# Swapping residues in a nanobody against urease subunit beta

The target is the beta subunit of Streptomyces coelicolor urease, the enzyme that hydrolyzes urea. The site is a patch of strands and adjoining loops, where exposed nonpolar side chains lie among polar and charged ones.

Target sequence: MIPGEILFADEPVAFNEGREAVRLTVLNTADRPVQVGSHYHFAEANPGLEFDRAAAHGRRLDIAAGTAVRFEPGIPVDVRLIPLAGARVVVGLRGATGGALDA

Starting nanobody (VHH): EVQLLESGGGLVQPGGSLRLSCAASGFTVGDYYMSWVRQAPGKGPEWVSGIMPHQDKTYYARSVKGRFTISRDNSKNTLYLQMNSLRAEDTAVYYCARYDTPFYSDPRRRPQEYRGQGTLVTVSS

Folding the sequences together gives this model.
Amino acid sequence: MIPGEILFADEPVAFNEGREAVRLTVLNTADRPVQVGSHYHFAEANPGLEFDRAAAHGRRLDIAAGTAVRFEPGIPVDVRLIPLAGARVVVGLRGATGGALDA
Amino acid sequence: EVQLLESGGGLVQPGGSLRLSCAASGFTVGDYYMSWVRQAPGKGPEWVSGIMPHQDKTYYARSVKGRFTISRDNSKNTLYLQMNSLRAEDTAVYYCARYDTPFYSDPRRRPQEYRGQGTLVTVSS
């Protein structure tokens, strides 16, 4: 349930500002393309992608919502990662309604 | 002018070894992502191995991991591929490639690939 317990920092993470952004090189070592969407926790991306997963922890691609990056085999791509929002949300506690509701 | 010249290919029995070389000119191999790509008869190109600029981090396709080793010697401006425990499936023309990595958020940049003429590796009993 909890809607994320309040964000206690005064400073929201701004899209594309570079604050708290991490830049990584990603290489797809698999034999087929891999696509990763804007909201995906990047550290958990397909194991065929090689990159610093510790640096990617708690982060997502800094790209427009609903878009994705396609990683072709053997071609490195530089990406920018920003913190995931809402990582503290717990849902399903009351059963059905995802959480937030005590609704 | 960017030039890449592969050498070291040849005929070898299964289980054998070869070392491929790629002499580069017109750029410093240590400044770029460098890779080996192979193309077997009748098949499309297959990425084999890559080495990152500056930090010598190396990567391998699953089919060659543990058997092949990519390396470079910046003083000779040369990239290498040591191939051990060769199998018939490794038969291919091997190309050395420089690949310029685009930053994903700049659509005006295109990947640029430079490759040599290739060197033939034949693994046959």

All structures and outcomes here come from computation, and none reflects a measured affinity. Numbering is sequential along each chain, with no antibody scheme. Each trial is compared with the baseline, meaning the best design so far.

## Trial 1: Q55T, T101I, R109Y and P111A

In CDR3, the binder's Thr101 rests against target Pro76, Val77 and Asp78. Its Gln55 (CDR2), Arg109 and Pro111 (both CDR3) make no lasting contact.

The set brings a predicted gain and becomes the baseline. Ile101 keeps those neighbors and adds target Thr25, while the other three positions stay off the target. Binder Tyr104 loses some packing and a hydrogen bond to the target's Asp62 backbone. With four simultaneous swaps, none can take the credit.

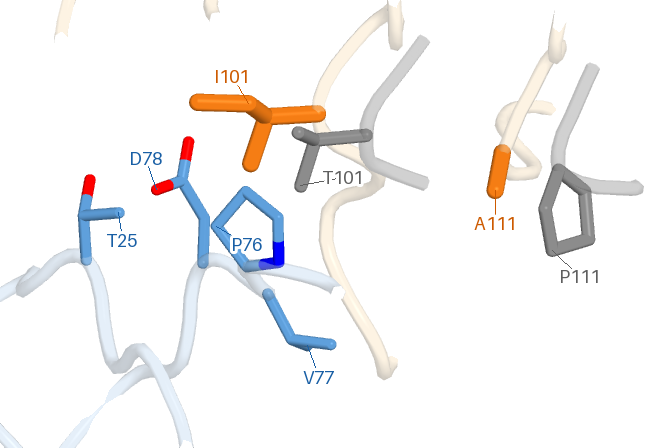
T101I and P111A with target Thr25, Pro76, Val77 and Asp78; old side chains are gray, new ones orange and target residues blue. In every panel, a dashed line is a polar contact in that particular model; the text goes by what most predictions agree on, which may be fewer bonds.

## Trial 2: Y59R

Binder Tyr59, in CDR2, lies against target Leu27, Thr29 and Glu50.

The calculation disfavors arginine, so tyrosine stays. Arg59 touches the same residues and even forms a salt bridge with Glu50, but binder Met52 loses Leu27. An exposed charge pair probably cannot make up for an aromatic ring on this partly nonpolar surface.

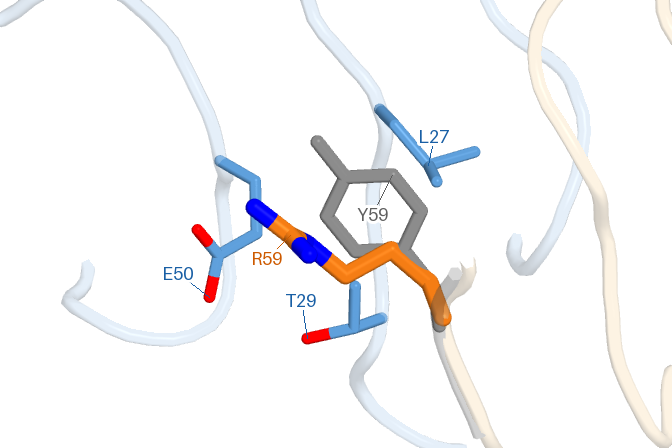
Y59R beside target Leu27, Thr29 and Glu50.

## Trial 3: M52Q

The binder's Met52, also in CDR2, contacts Thr25 and Leu27 on a target strand.

A large predicted loss follows, and the swap is dropped. Gln52 hydrogen-bonds to Thr25 but leaves Leu27. The nanobody shifts, breaking the bond from its Tyr33 to the target's Gly74 backbone. Glutamine is about as long as methionine, which suggests its polarity is the trouble beside leucine.

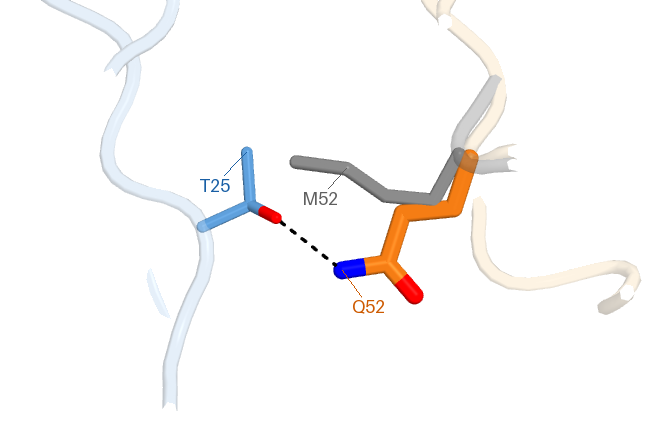
M52Q near target Thr25, with the old binder overlaid on the new pose.

## Trial 4: Y99I

Near the start of CDR3, binder Tyr99 leans on Ile75 in a target loop.

Isoleucine is favored by the calculation and joins the baseline. Ile99 only grazes target Gly74 and Pro76, so added contact does not explain the result. A smaller side chain may let nearby residues settle, but that is a guess.

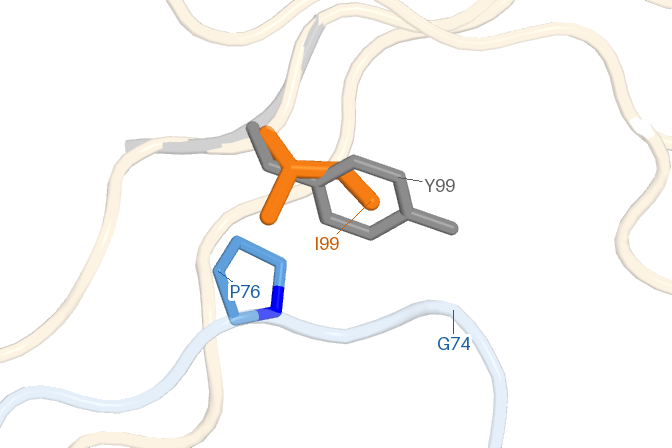
Y99I near target Gly74 and Pro76, with the old binder superimposed on the new pose.

## Trial 5: I99Y, S105G, R110K and Q112K

All four swaps fall in CDR3. Ile99 skims target Gly74 and Pro76, Ser105 brushes target Val77, Asp78 and Val79, and binder Arg110 and Gln112 have no regular partner.

The prediction is essentially unchanged, and the baseline stands. In a shifted pose, Tyr99 meets target Ile75 and Pro76, while the other new residues make no sustained contact. Tyrosine is thus tolerated at 99 in this combination, perhaps because the other swaps offset it.

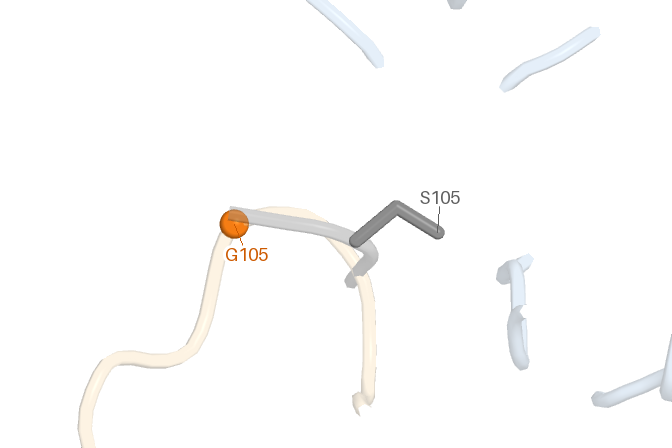
S105G, with the old binder overlaid on the new pose and no target residue near enough to draw.

## Trial 6: I99Y, I101P, P102V and Q112F

In CDR3, Ile101 sits against target Pro76 and Val77, and binder Pro102 shares a backbone hydrogen bond with target Asp78. The binder's Ile99 makes only glancing contact, and its Gln112 nothing steady.

The calculation strongly disfavors this set, which is discarded. Binder Tyr99 and Phe112 both reach target Ile75, but the pose moves and positions 101 and 102 disengage. Moving a proline changes which backbone shapes are available and may disrupt pairing with the target strand, though no swap is isolated here.

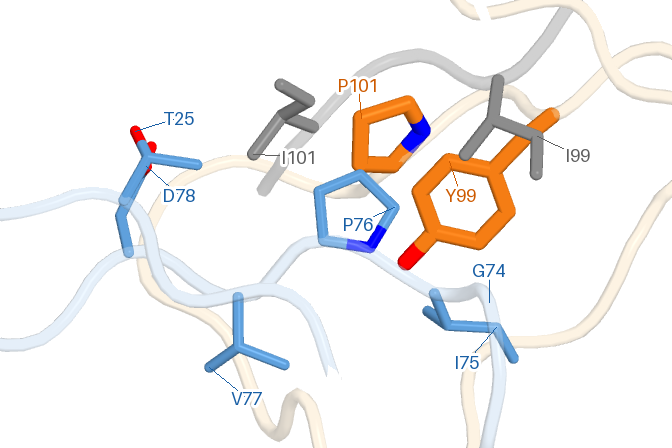
I99Y and I101P with target Thr25 and Gly74 through Asp78.

## Trial 7: Y33F, M52F, I99M and F103V

Tyr33 of CDR1 contacts target Leu27 and Pro76 and hydrogen-bonds to the Gly74 backbone. Binder Met52 touches target Thr25 and Leu27, binder Ile99 grazes the Gly74 loop, and Phe103 of CDR3 covers target Arg23 and Asp78.

The result is a large predicted loss, and nothing carries forward. As the pose changes, Phe33 keeps its packing but cannot make the hydrogen bond, and Val103 loses Arg23. Phe52 and Met99 both find nonpolar partners. The missing hydroxyl and the smaller side chain at 103 are plausible causes that cannot be separated from the other swaps.

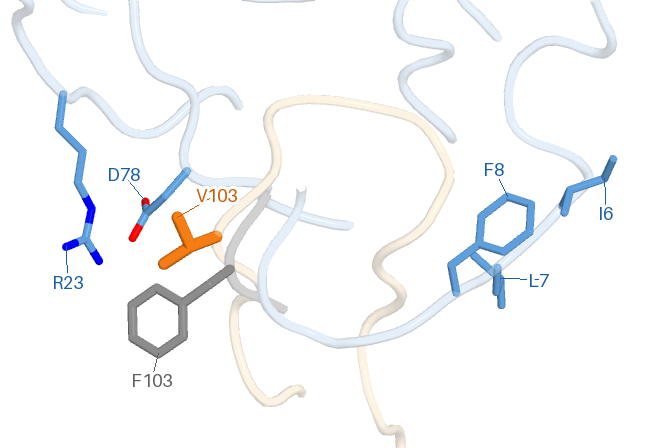
F103V with target Ile6, Leu7, Phe8, Arg23 and Asp78.

## Trial 8: I101T

This swap restores the binder's original threonine where Ile101 touches target Pro76 and Val77.

The two come out about level in the calculation, so isoleucine remains. In a shifted pose, Thr101 contacts Pro76 and hydrogen-bonds to its backbone, while binder Pro102 loses its bond to target Asp78. These changes may cancel, and the tie cautions against crediting trial 1 to T101I alone.

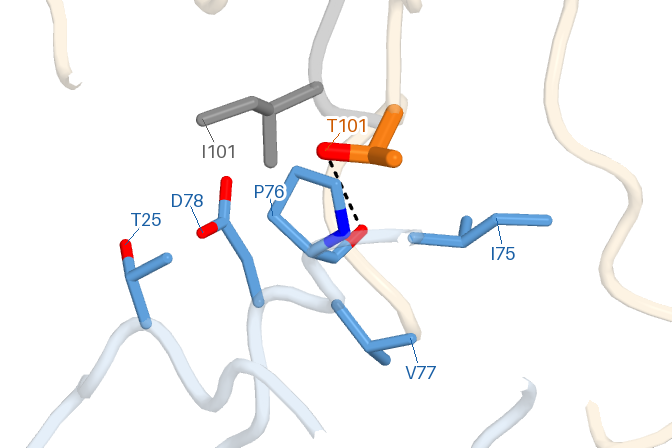
I101T with target Thr25 and Ile75 through Asp78.

## Trial 9: T55E, I99Y, S105D and R108G

Binder Thr55 and Arg108 have no stable target contact. Its Ile99 lightly touches the target's Gly74 loop, and its Ser105 the following strand.

This is probably a predicted loss, and the baseline is kept. Of the new residues, only Tyr99 engages the target, at Ile75. Binder Met52 and Tyr59 lose target Leu27 and Thr29, respectively. A more negative binder may suit a site containing Asp78 poorly, but the returning tyrosine could also matter.

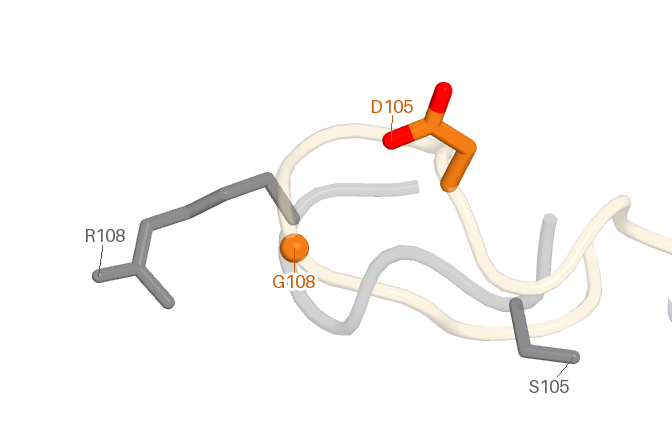
S105D and R108G, with the old binder overlaid on the new pose and no target residue within drawing range.

## Trial 10: I101Y

An aromatic ring replaces binder Ile101, which lies over target Pro76 and Val77.

Neither a clear gain nor a loss is predicted, and Ile101 stays. Tyr101 additionally reaches target Thr25 and Asp78, but the backbone bond from binder Pro102 disappears again. The position seems to accept quite different sizes without rewarding extra bulk.

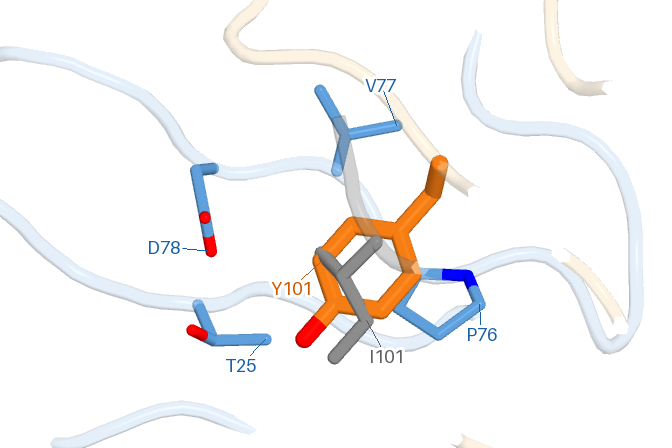
I101Y against target Thr25, Pro76, Val77 and Asp78.

## Trial 11: Y33T

Binder Tyr33 spans target Leu27 and Pro76 while hydrogen-bonding to the backbone of Gly74.

Threonine is heavily disfavored by the calculation and is not kept. No reliable pose emerges, so there are no new contacts to interpret. Although threonine has a hydroxyl, it is probably too short to replace either the bond or the ring's packing.

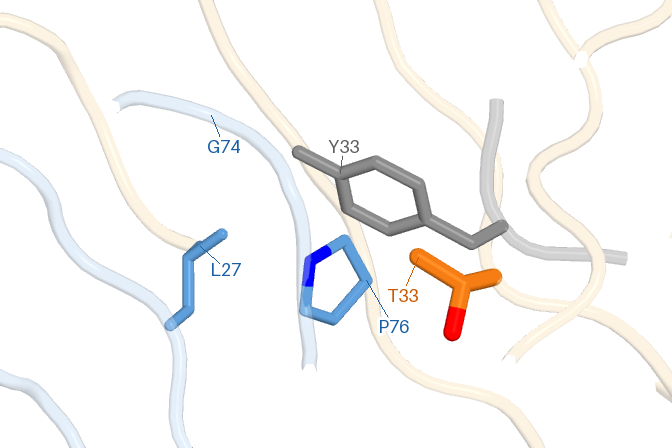
Y33T with target Leu27, Gly74 and Pro76.

## Trial 12: Y59F

This swap removes the hydroxyl from binder Tyr59, which contacts target Leu27, Thr29 and Glu50.

The prediction hardly moves, leaving the baseline in place. Phe59 retains all three neighbors. Together with Y59R, this suggests that the ring matters here and the hydroxyl is dispensable.

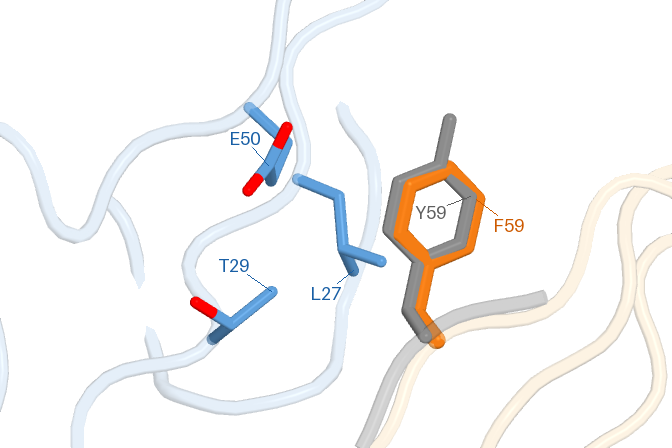
Y59F beside target Leu27, Thr29 and Glu50.

## Trial 13: M52I

Binder Met52, lying against target Thr25 and Leu27, becomes a branched nonpolar residue.

The predicted loss is large, so methionine is retained. The nanobody repositions, and Ile52 has no consistent contact with the target. Given the glutamine result, the position appears to need both nonpolar character and methionine's flexible reach.

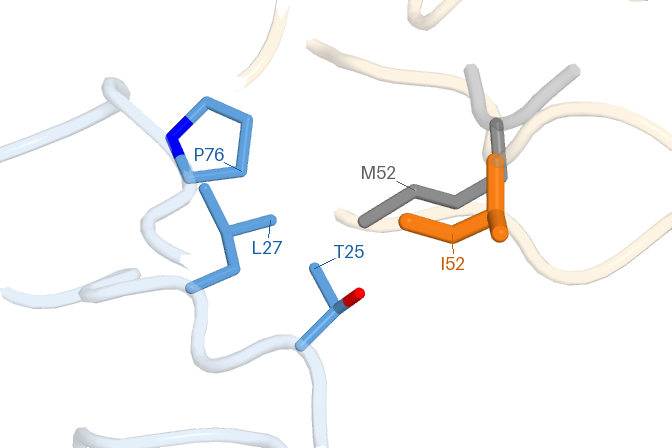
M52I with target Thr25, Leu27 and Pro76.

## Trial 14: D106S

Asp106 sits in the binder's CDR3 without a persistent partner on the target.

Serine yields a predicted gain and enters the baseline. Ser106 also stays off the target, although binder Ile101 picks up target Thr25. The contacts offer little explanation; removing a charge may affect loop shape or ease repulsion from acidic target residues.

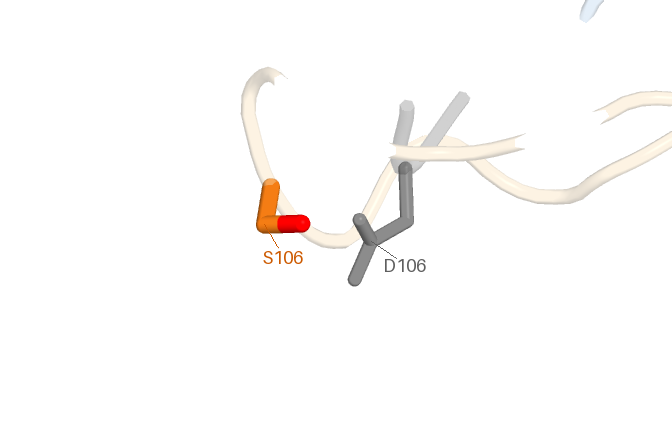
D106S, with the old binder superimposed on the new pose and no target residue close enough to show.

## Trial 15: P102L

Binder Pro102 touches target Val77 and pairs through its backbone with Asp78.

The calculation has no real preference, and proline stays. Leu102 preserves the backbone bond, though both it and binder Ile101 lose Val77. The proline ring therefore seems unnecessary for this pairing.

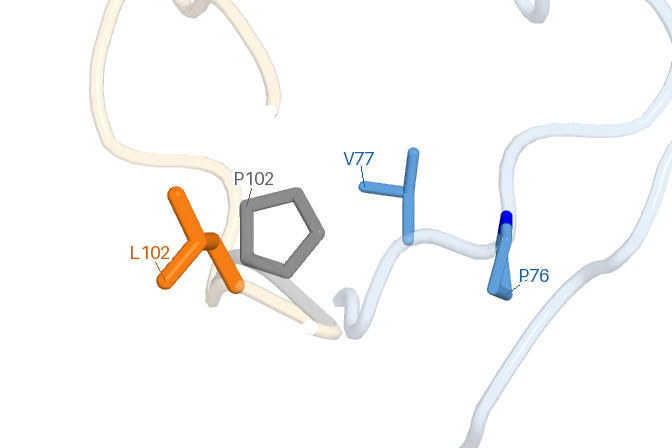
P102L near target Pro76 and Val77.

## The final design

The best design comes from trial 14 and carries Q55T, Y99I, T101I, D106S, R109Y and P111A. It shows a large predicted gain over the start, with a confidently modelled interface.

Final sequence: EVQLLESGGGLVQPGGSLRLSCAASGFTVGDYYMSWVRQAPGKGPEWVSGIMPHTDKTYYARSVKGRFTISRDNSKNTLYLQMNSLRAEDTAVYYCARIDIPFYSSPRYRAQEYRGQGTLVTVSS

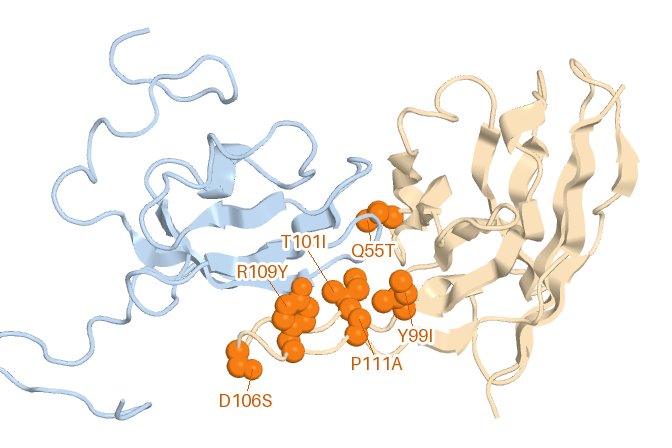
The final complex, with the target pale blue, the binder pale orange and side chains changed from the start as orange spheres.

## What the predictions favor for this target

Around target Leu27, the predictions favor aromatic and flexible nonpolar side chains. That means tyrosine at binder position 33, where it also bonds to the target's Gly74 backbone, methionine at 52, and tyrosine or phenylalanine at 59. The binder's framework Trp47 completes this cluster but is never varied.

In the final model, CDR3 follows the target's Ile75 to Arg80 stretch, with binder Pro102 and Tyr104 making backbone bonds to target Asp78. Binder Phe103 covers target Arg23, and binder Tyr109 bonds to the target's Arg70 backbone, though neither is tested alone. Isoleucine is favored over tyrosine at 99 as a single swap, as is serine over aspartate at 106. Position 101 accepts isoleucine, threonine or tyrosine, and 102 accepts proline or leucine.

The predictions argue against a short side chain at 33, glutamine or isoleucine at 52, and arginine at 59, and more tentatively against moving the proline to 101. At this site, a new salt bridge or hydrogen bond is not expected to repay disturbing the nonpolar cluster around target Leu27.